Designing a minibinder against a Capsulimonas thioesterase domain

The surface this binder covered was a patch of strands and an adjoining loop on a thioesterase domain-containing protein from Capsulimonas. It mixed hydrophobic side chains with threonines and a few charges. Nothing was tested at the bench: all structures and effects on binding were computed.

Target sequence: MTPRNPDYIQRTFEATVGQPFARLIGVETAEIGPGWVEIFVTLAPHHLQQDNIVHGGAIATLADTCLAMAAHTLVAGDERVVTIEFKINYLRAATGDRLRCRGQALRPGRTITTSEAEIYAEENGHEKLVAKALGTIAILPPQSV

Starting binder, 63 residues: GEITKEEIKEFLKDLFEKYKDEKLTEDMYEDMMALLDIYDPEDVLIIVKAVLNAFGIEVKFLN

Structure prediction before any mutation:
């Protein structure tokens, strides 16, 4: 896959993990490449539900972010991305120190990209796949003034 | 009955022919058709409605 913006790493970083909501959740970027990204969250008590496992909403936020970022790496100019929908399958209760999500463009398009993401929970040097997501990302023209 | 892949293909073709002079581009039509390779027909219909809304394209036949 060939990015349509040669500055896509910086642009994708700014468009996604530089936003206040990403900071509120604690999303950090590990790596950005053509059509793919890797992001993570260091787990804290506010990410947990009442049974002390990671809240499904926190996992979904990481998945949604990852799906959109993967699509964004391939857009041109100041094009914007929005998530139209995604499905997430929670495969295992998530516990540990960190969530890691790898997202990639499964079918890149000029106006619609289908992205997929895999979410891992990490603890003591081990990782487990805890969720998978598949979603539709719309590529919108730059915002007018 | 259940919505078939062929019915969705015909719907997308009709949609493109009707709205191609507005905001529904050939690229968008091709990307929508590609959804059928990934999703069930019922889900494609829902996704297409949401995509059209995101682009500001109102289609009466989807209601």
């Amino acid at each position: 896959m060939t990015p349509r913006n040669p500055d896509y790493i910086q642009r994708t970083f700014e468009a996604t993990v530089g936003q206040p909501f990403a900071r509120l959740i604690g999303v950090e970027t590990a790596e950005i490449g053509p059509g793919w990204v890797e992001i993570f969250v260091t787990l804290a008590p506010h990410h947990l539900q009442q049974d002390n496992i990671v809240h499904g909403g926190a996992i979904a936020t990481l998945a949604d972010t990852c799906l959109a970022m993967a699509a964004h790496t391939l857009v041109a100019g100041d094009e914007r991305v929005v998530t139209i929908e995604f499905k997430i399958n929670y495969l295992r209760a998530a516990t540990g120190d960190r969530l890691r999500c790898r997202g990639q463009a499964l079918r890149p398009g000029r106006t619609i990209t289908t992205s997929e993401a895999e979410i891992y929970a990490e603890e003591n040097g081990h990782e487990k796949l805890v969720a998978k997501a598949l979603g539709t990302i719309a590529i919108l023209p730059p915002q007018s003034v | 009955g259940e919505i078939t892949k062929e019915e969705i293909k015909e719907f997308l073709k009709d949609l493109f022919e009707k709205y191609k002079d507005e905001k529904l581009t050939e690229d968008m039509y091709e990307d929508m058709m590609a959804l059928l390779d990934i999703y069930d027909p019922e889900d494609v219909l829902i996704i297409v409605k949401a995509v059209l809304n995101a682009f500001g394209i109102e289609v009466k036949f989807l209601n």

In the starting model, the binder's second helix lay along the target's 109–111 loop. Binder D31 hydrogen-bonded to the backbone of target R110, T111 and I112, and binder D27 and D31 formed salt bridges with R110 and R107, respectively. Binder Y39 hydrogen-bonded to target E85 and T136, while the third helix covered I84, I112 and L140. A script chose the substitutions, applying each set to the baseline, the best design so far.

The binding prediction for D27N+D31F+Y39S was a large loss. The model could not place this binder with confidence. Both salt-bridging charges were gone, along with the tyrosine ring, and phenylalanine cannot accept the backbone hydrogen bonds that D31 had. Any of these could have contributed.

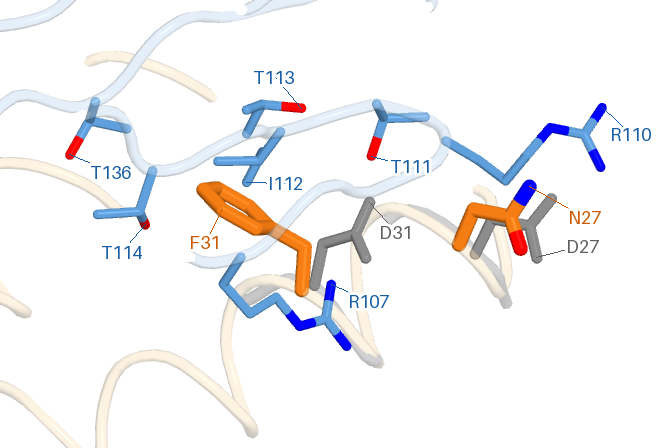
D31F and D27N laid onto the earlier pose near target R107, R110 and I112, with old side chains gray, new ones orange and target residues blue. Throughout, dashed lines are the polar contacts of just the one model drawn; the text goes by what most predictions agree on, which may be fewer bonds.

With M28L+D31E+A34R+F55L, binding was expected to fall far below the baseline. Again no reliable pose emerged. Binder A34 had sat against target R107, so an arginine there may have brought crowding and repulsion, while the longer E31 may have fitted the loop less well.

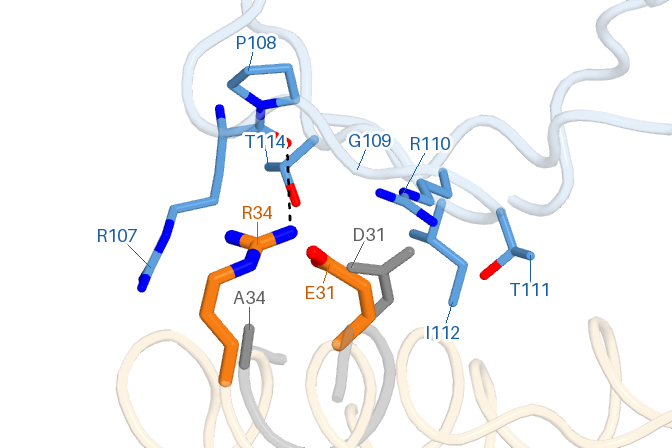
D31E and A34R beside target R107 and residues 109–112.

For the binder carrying E17K+K18D+A50L+A54V, predicted association was favored over the baseline. Binder A50 had only grazed target I84, whereas L50 packed against I84 and E85. V54 stayed peripheral, and positions 17 and 18 made no steady contact. Binder L35 picked up target I112, and F55 added T111 and A138, although polar contacts from D27, D31 and Y39 were lost. Fuller hydrophobic coverage probably outweighed those losses, and all four substitutions were carried forward.

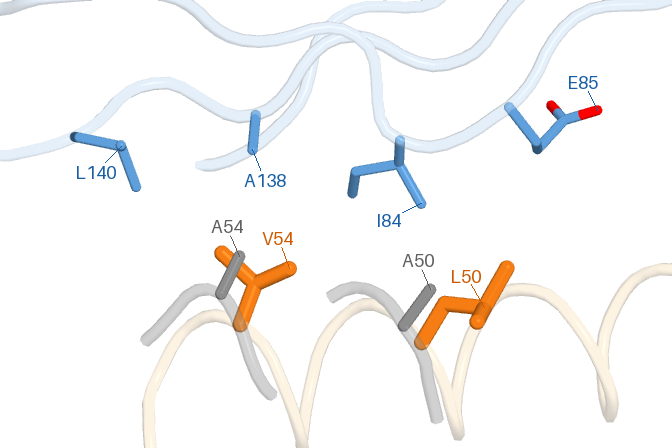
A54V and A50L with target I84, E85, A138 and L140.

The computed verdict on E30Q+L35D+I38V was a steep loss, with no dependable pose. Binder L35 had rested on target I112, and I38 on L106 and T114. Putting a carboxylate against an isoleucine was the likeliest problem, since burying an unpaired charge is costly, but it was not tested alone.

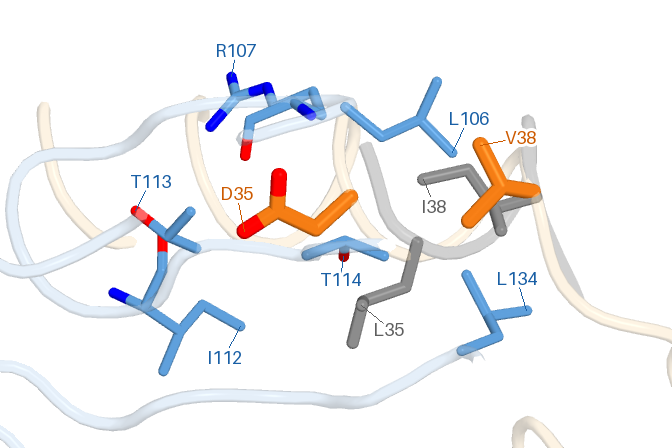
L35D and I38V laid onto the earlier pose near target L106, I112 and T114.

With I8M+K23G+M28L, modelled binding increased relative to the baseline. Binder L28 leaned on target T111 as methionine had, and D31 recovered its hydrogen bond to that threonine. Positions 8 and 23 had no steady target contact. The less flexible leucine may have steadied the loop contact, though the credit belonged to the set, which became the new baseline.

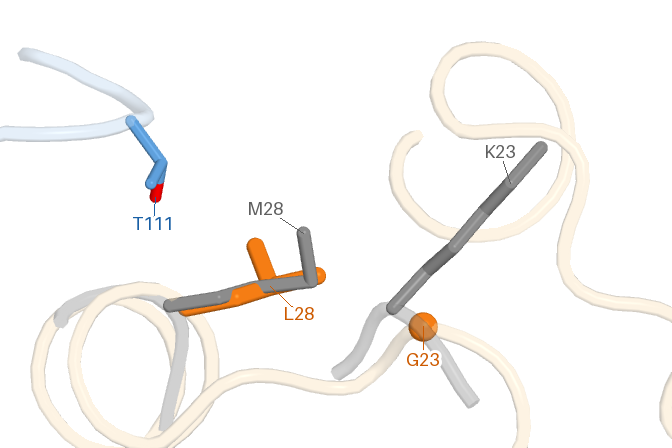
M28L and K23G, with target T111.

For L28K+D37N+I38L+Y39F, predicted association was strongly disfavored. Binder K28 and L38 kept their predecessors' partners, and F39 added target T114 to its contact with L134. On the third helix, however, V51 lost target I84 and F55 lost A138, suggesting that changes on one side had loosened the other.

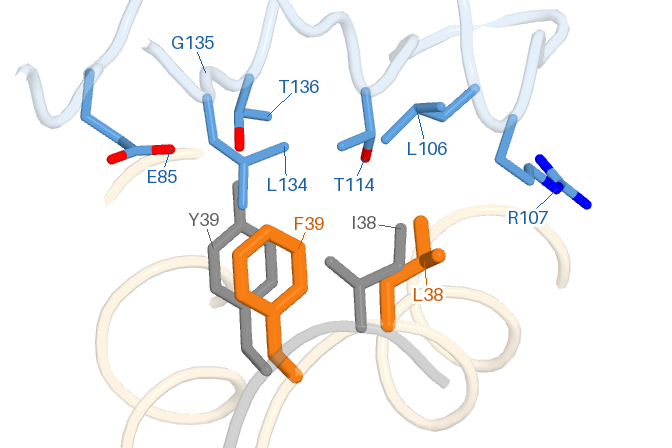
Y39F and I38L near target L106, T114 and L134.

The prediction for T25V+D37F+Y39K was a large loss. Binder K39 formed a salt bridge with target E85 but gave up the tyrosine's packing on L134. Binder L50 also left E85, and F55 left A138. An exposed ion pair was apparently poor compensation for that packing.

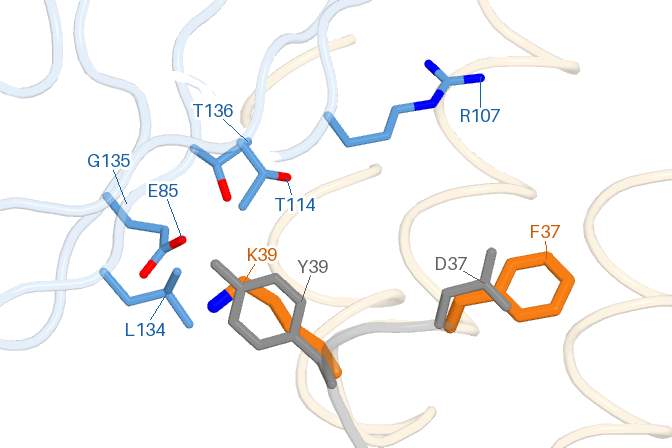
Y39K and D37F near target E85, T114 and L134.

With L28F+Y39M+L50M, binding was expected to drop sharply, and the binder's position became uncertain. The old side chains had met target T111, L134, and I84 with E85, respectively. All the replacements were hydrophobic, which suggested that shape mattered as well.

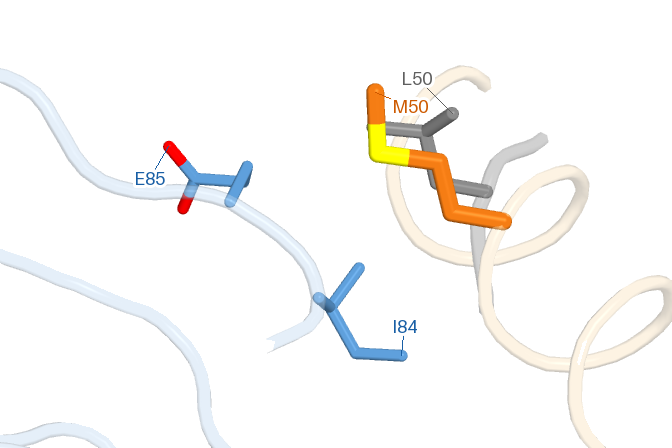
L50M beside target I84 and E85.

For L28A+D37S+V54I+F55V, modelled association was weaker than the baseline's. The ring of binder F55 had spanned target T111, A138 and L140, whereas valine only brushed T111. I54 did not keep V54's packing on target I84, and D31 lost its hydrogen bond to T111. The smaller side chains probably left this edge underfilled.

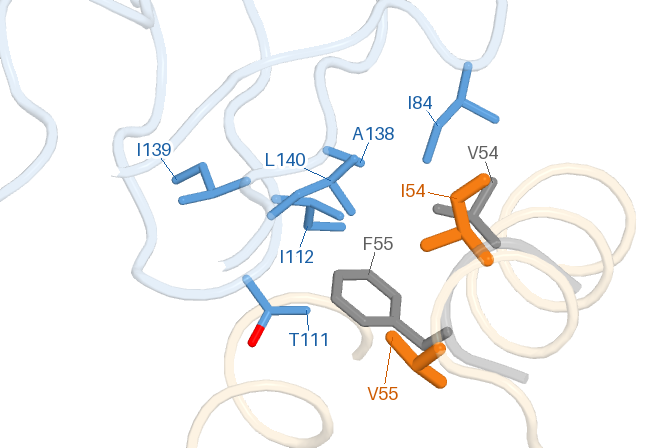
F55V and V54I near target I84, T111, A138 and L140.

The computed result for D27W+I38S+V51F was a heavy loss. Binder F51 reached target T111 and A138 as well as I84 and I112, and Y39 regained hydrogen bonds to E85 and T136. But S38 traded target T114 for L134, and binder L35, V54 and F55 lost I112, I84 and T111, respectively. The bulky ring may have gained its contacts by displacing its neighbors.

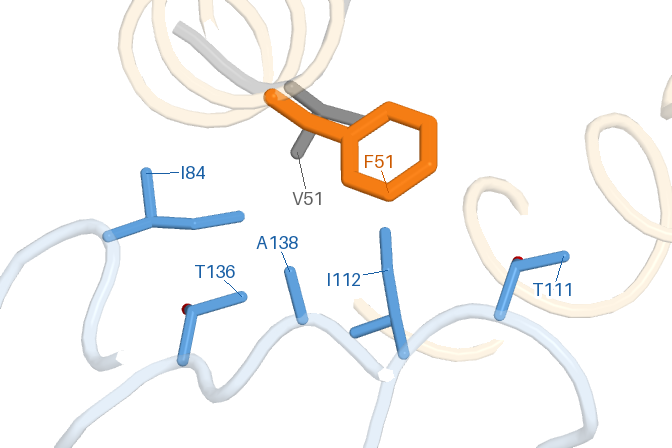
V51F among target I84, T111, I112 and A138.

With L35I+Y39R+F55Y, predicted binding decreased. Binder I35 stayed on target I112, and R39 kept L134 while forming a salt bridge with E85. Y55 hydrogen-bonded to the backbone of target T111 and I139 but no longer packed on T111 or A138. The new polar contacts may not have repaid the cost of shedding water.

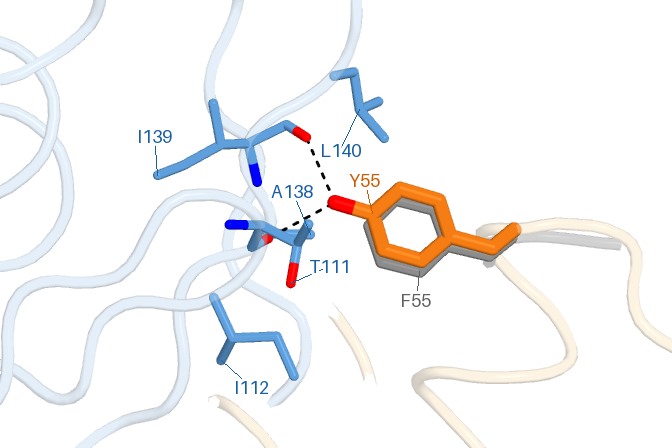
F55Y near target T111, A138, I139 and L140.

For D31N+V51I+F55W, association was predicted to be far less favorable, and no convincing pose was found. Asparagine removed the charge that had faced the target loop's backbone, while the other two substitutions added bulk over target I112 and L140. Their effects could not be separated.

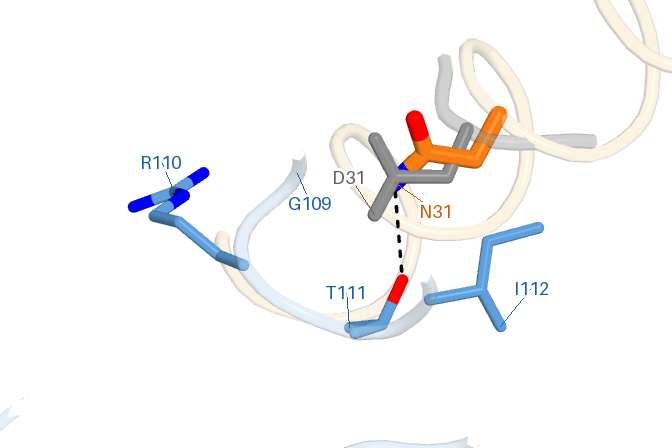
D31N beside target G109, R110, T111 and I112.

The prediction for D27N+I38S+V51L+F55L was a large loss, also without a trustworthy pose. Serine removed hydrophobic bulk from target T114, and the leucines reshaped the face that had covered I84, I112 and L140, plausibly spoiling the fit in both places.

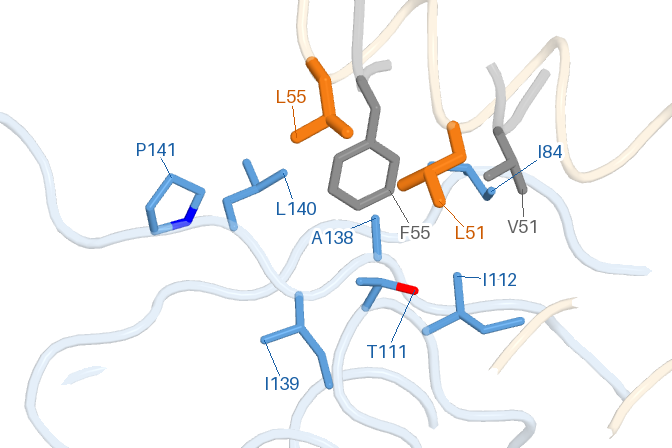
F55L and V51L near target I84, I112, A138 and L140.

With K17E+E42D+I46V, binding was expected to stay about level, and the baseline was kept. None of these binder positions touched the target steadily before or after. Reverting position 17 also hinted that E17K had contributed little to the earlier gain.

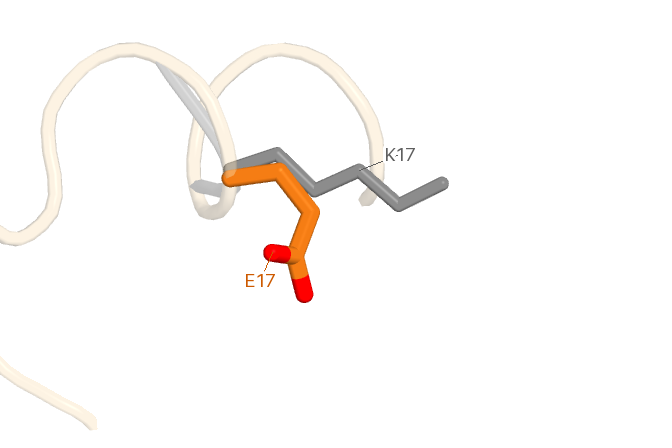
K17E, with no target residue close enough to draw.

For D27K+L28V+D31E+Y39E, computed association was strongly disfavored, leaving the pose unresolved. Binder K27 put a positive charge where aspartate had met target R110, and E39 put a negative one near target E85. Repulsion at either site was a reasonable suspect.

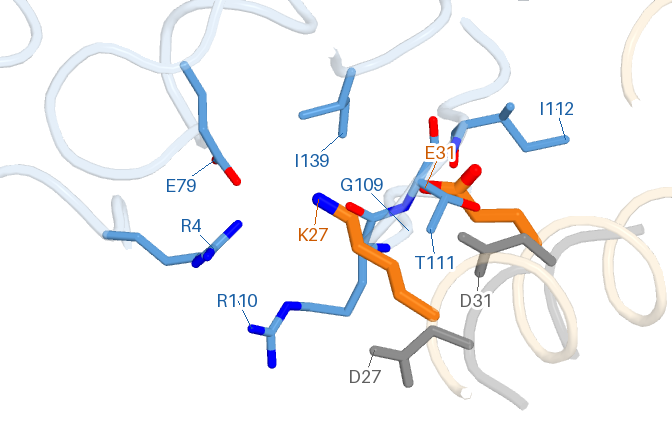
D31E and D27K laid onto the earlier pose near target R110, T111 and I112.

The modelled outcome of D27S+D31E+Y39F+F55I was a loss. Binder E31 kept the backbone hydrogen bonds, showing that glutamate could fit, but lacked the additional bond to target T111. I55 held T111 without reaching A138 or L140, and S27 scarcely met R110. Thinner packing at these edges may have outweighed F39's added contact with target T114.

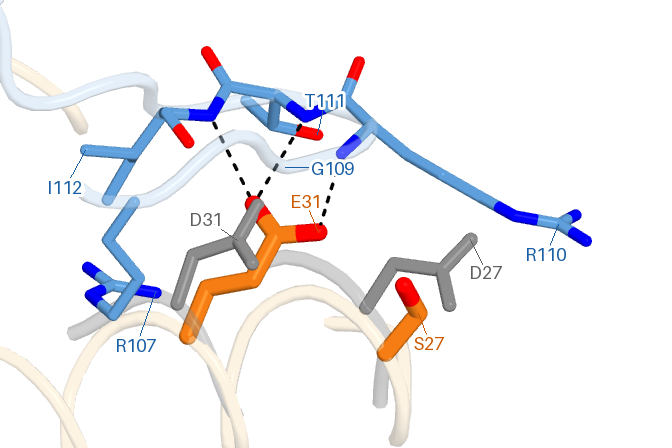
D31E and D27S beside target R107 and residues 109–112.

The best design overall was therefore the one carrying I8M+E17K+K18D+K23G+M28L+A50L+A54V. It was predicted to bind far better than the start, with a confidently modelled interface.

Final binder: GEITKEEMKEFLKDLFKDYKDEGLTEDLYEDMMALLDIYDPEDVLIIVKLVLNVFGIEVKFLN

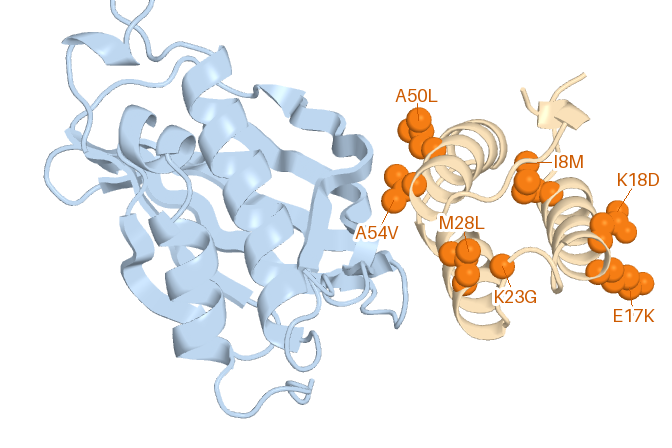
The final complex, with the target pale blue, the binder pale orange and side chains that differ from the start as orange spheres.

Because substitutions always came in groups, the preferences at single positions remain inferences. At the target's 109–111 loop, the predictions favored an aspartate at binder position 31 to accept backbone hydrogen bonds, flanked by D27 against target R110 and L28 against T111. Across the strands they favored fitted hydrophobic side chains: binder L35 on target I112, I38 on T114, Y39 on L134, and I47 on E85 and T136. Binder L50, a compact V51 and V54 covered target I84, while the ring of F55 spanned T111, A138 and L140.

The predictions argued against burying a charge at binder position 35, placing like charges beside target R107, R110 or E85, enlarging position 51 or shrinking position 55. Designs that gained a salt bridge or hydrogen bond while giving up packing also fared worse in the models.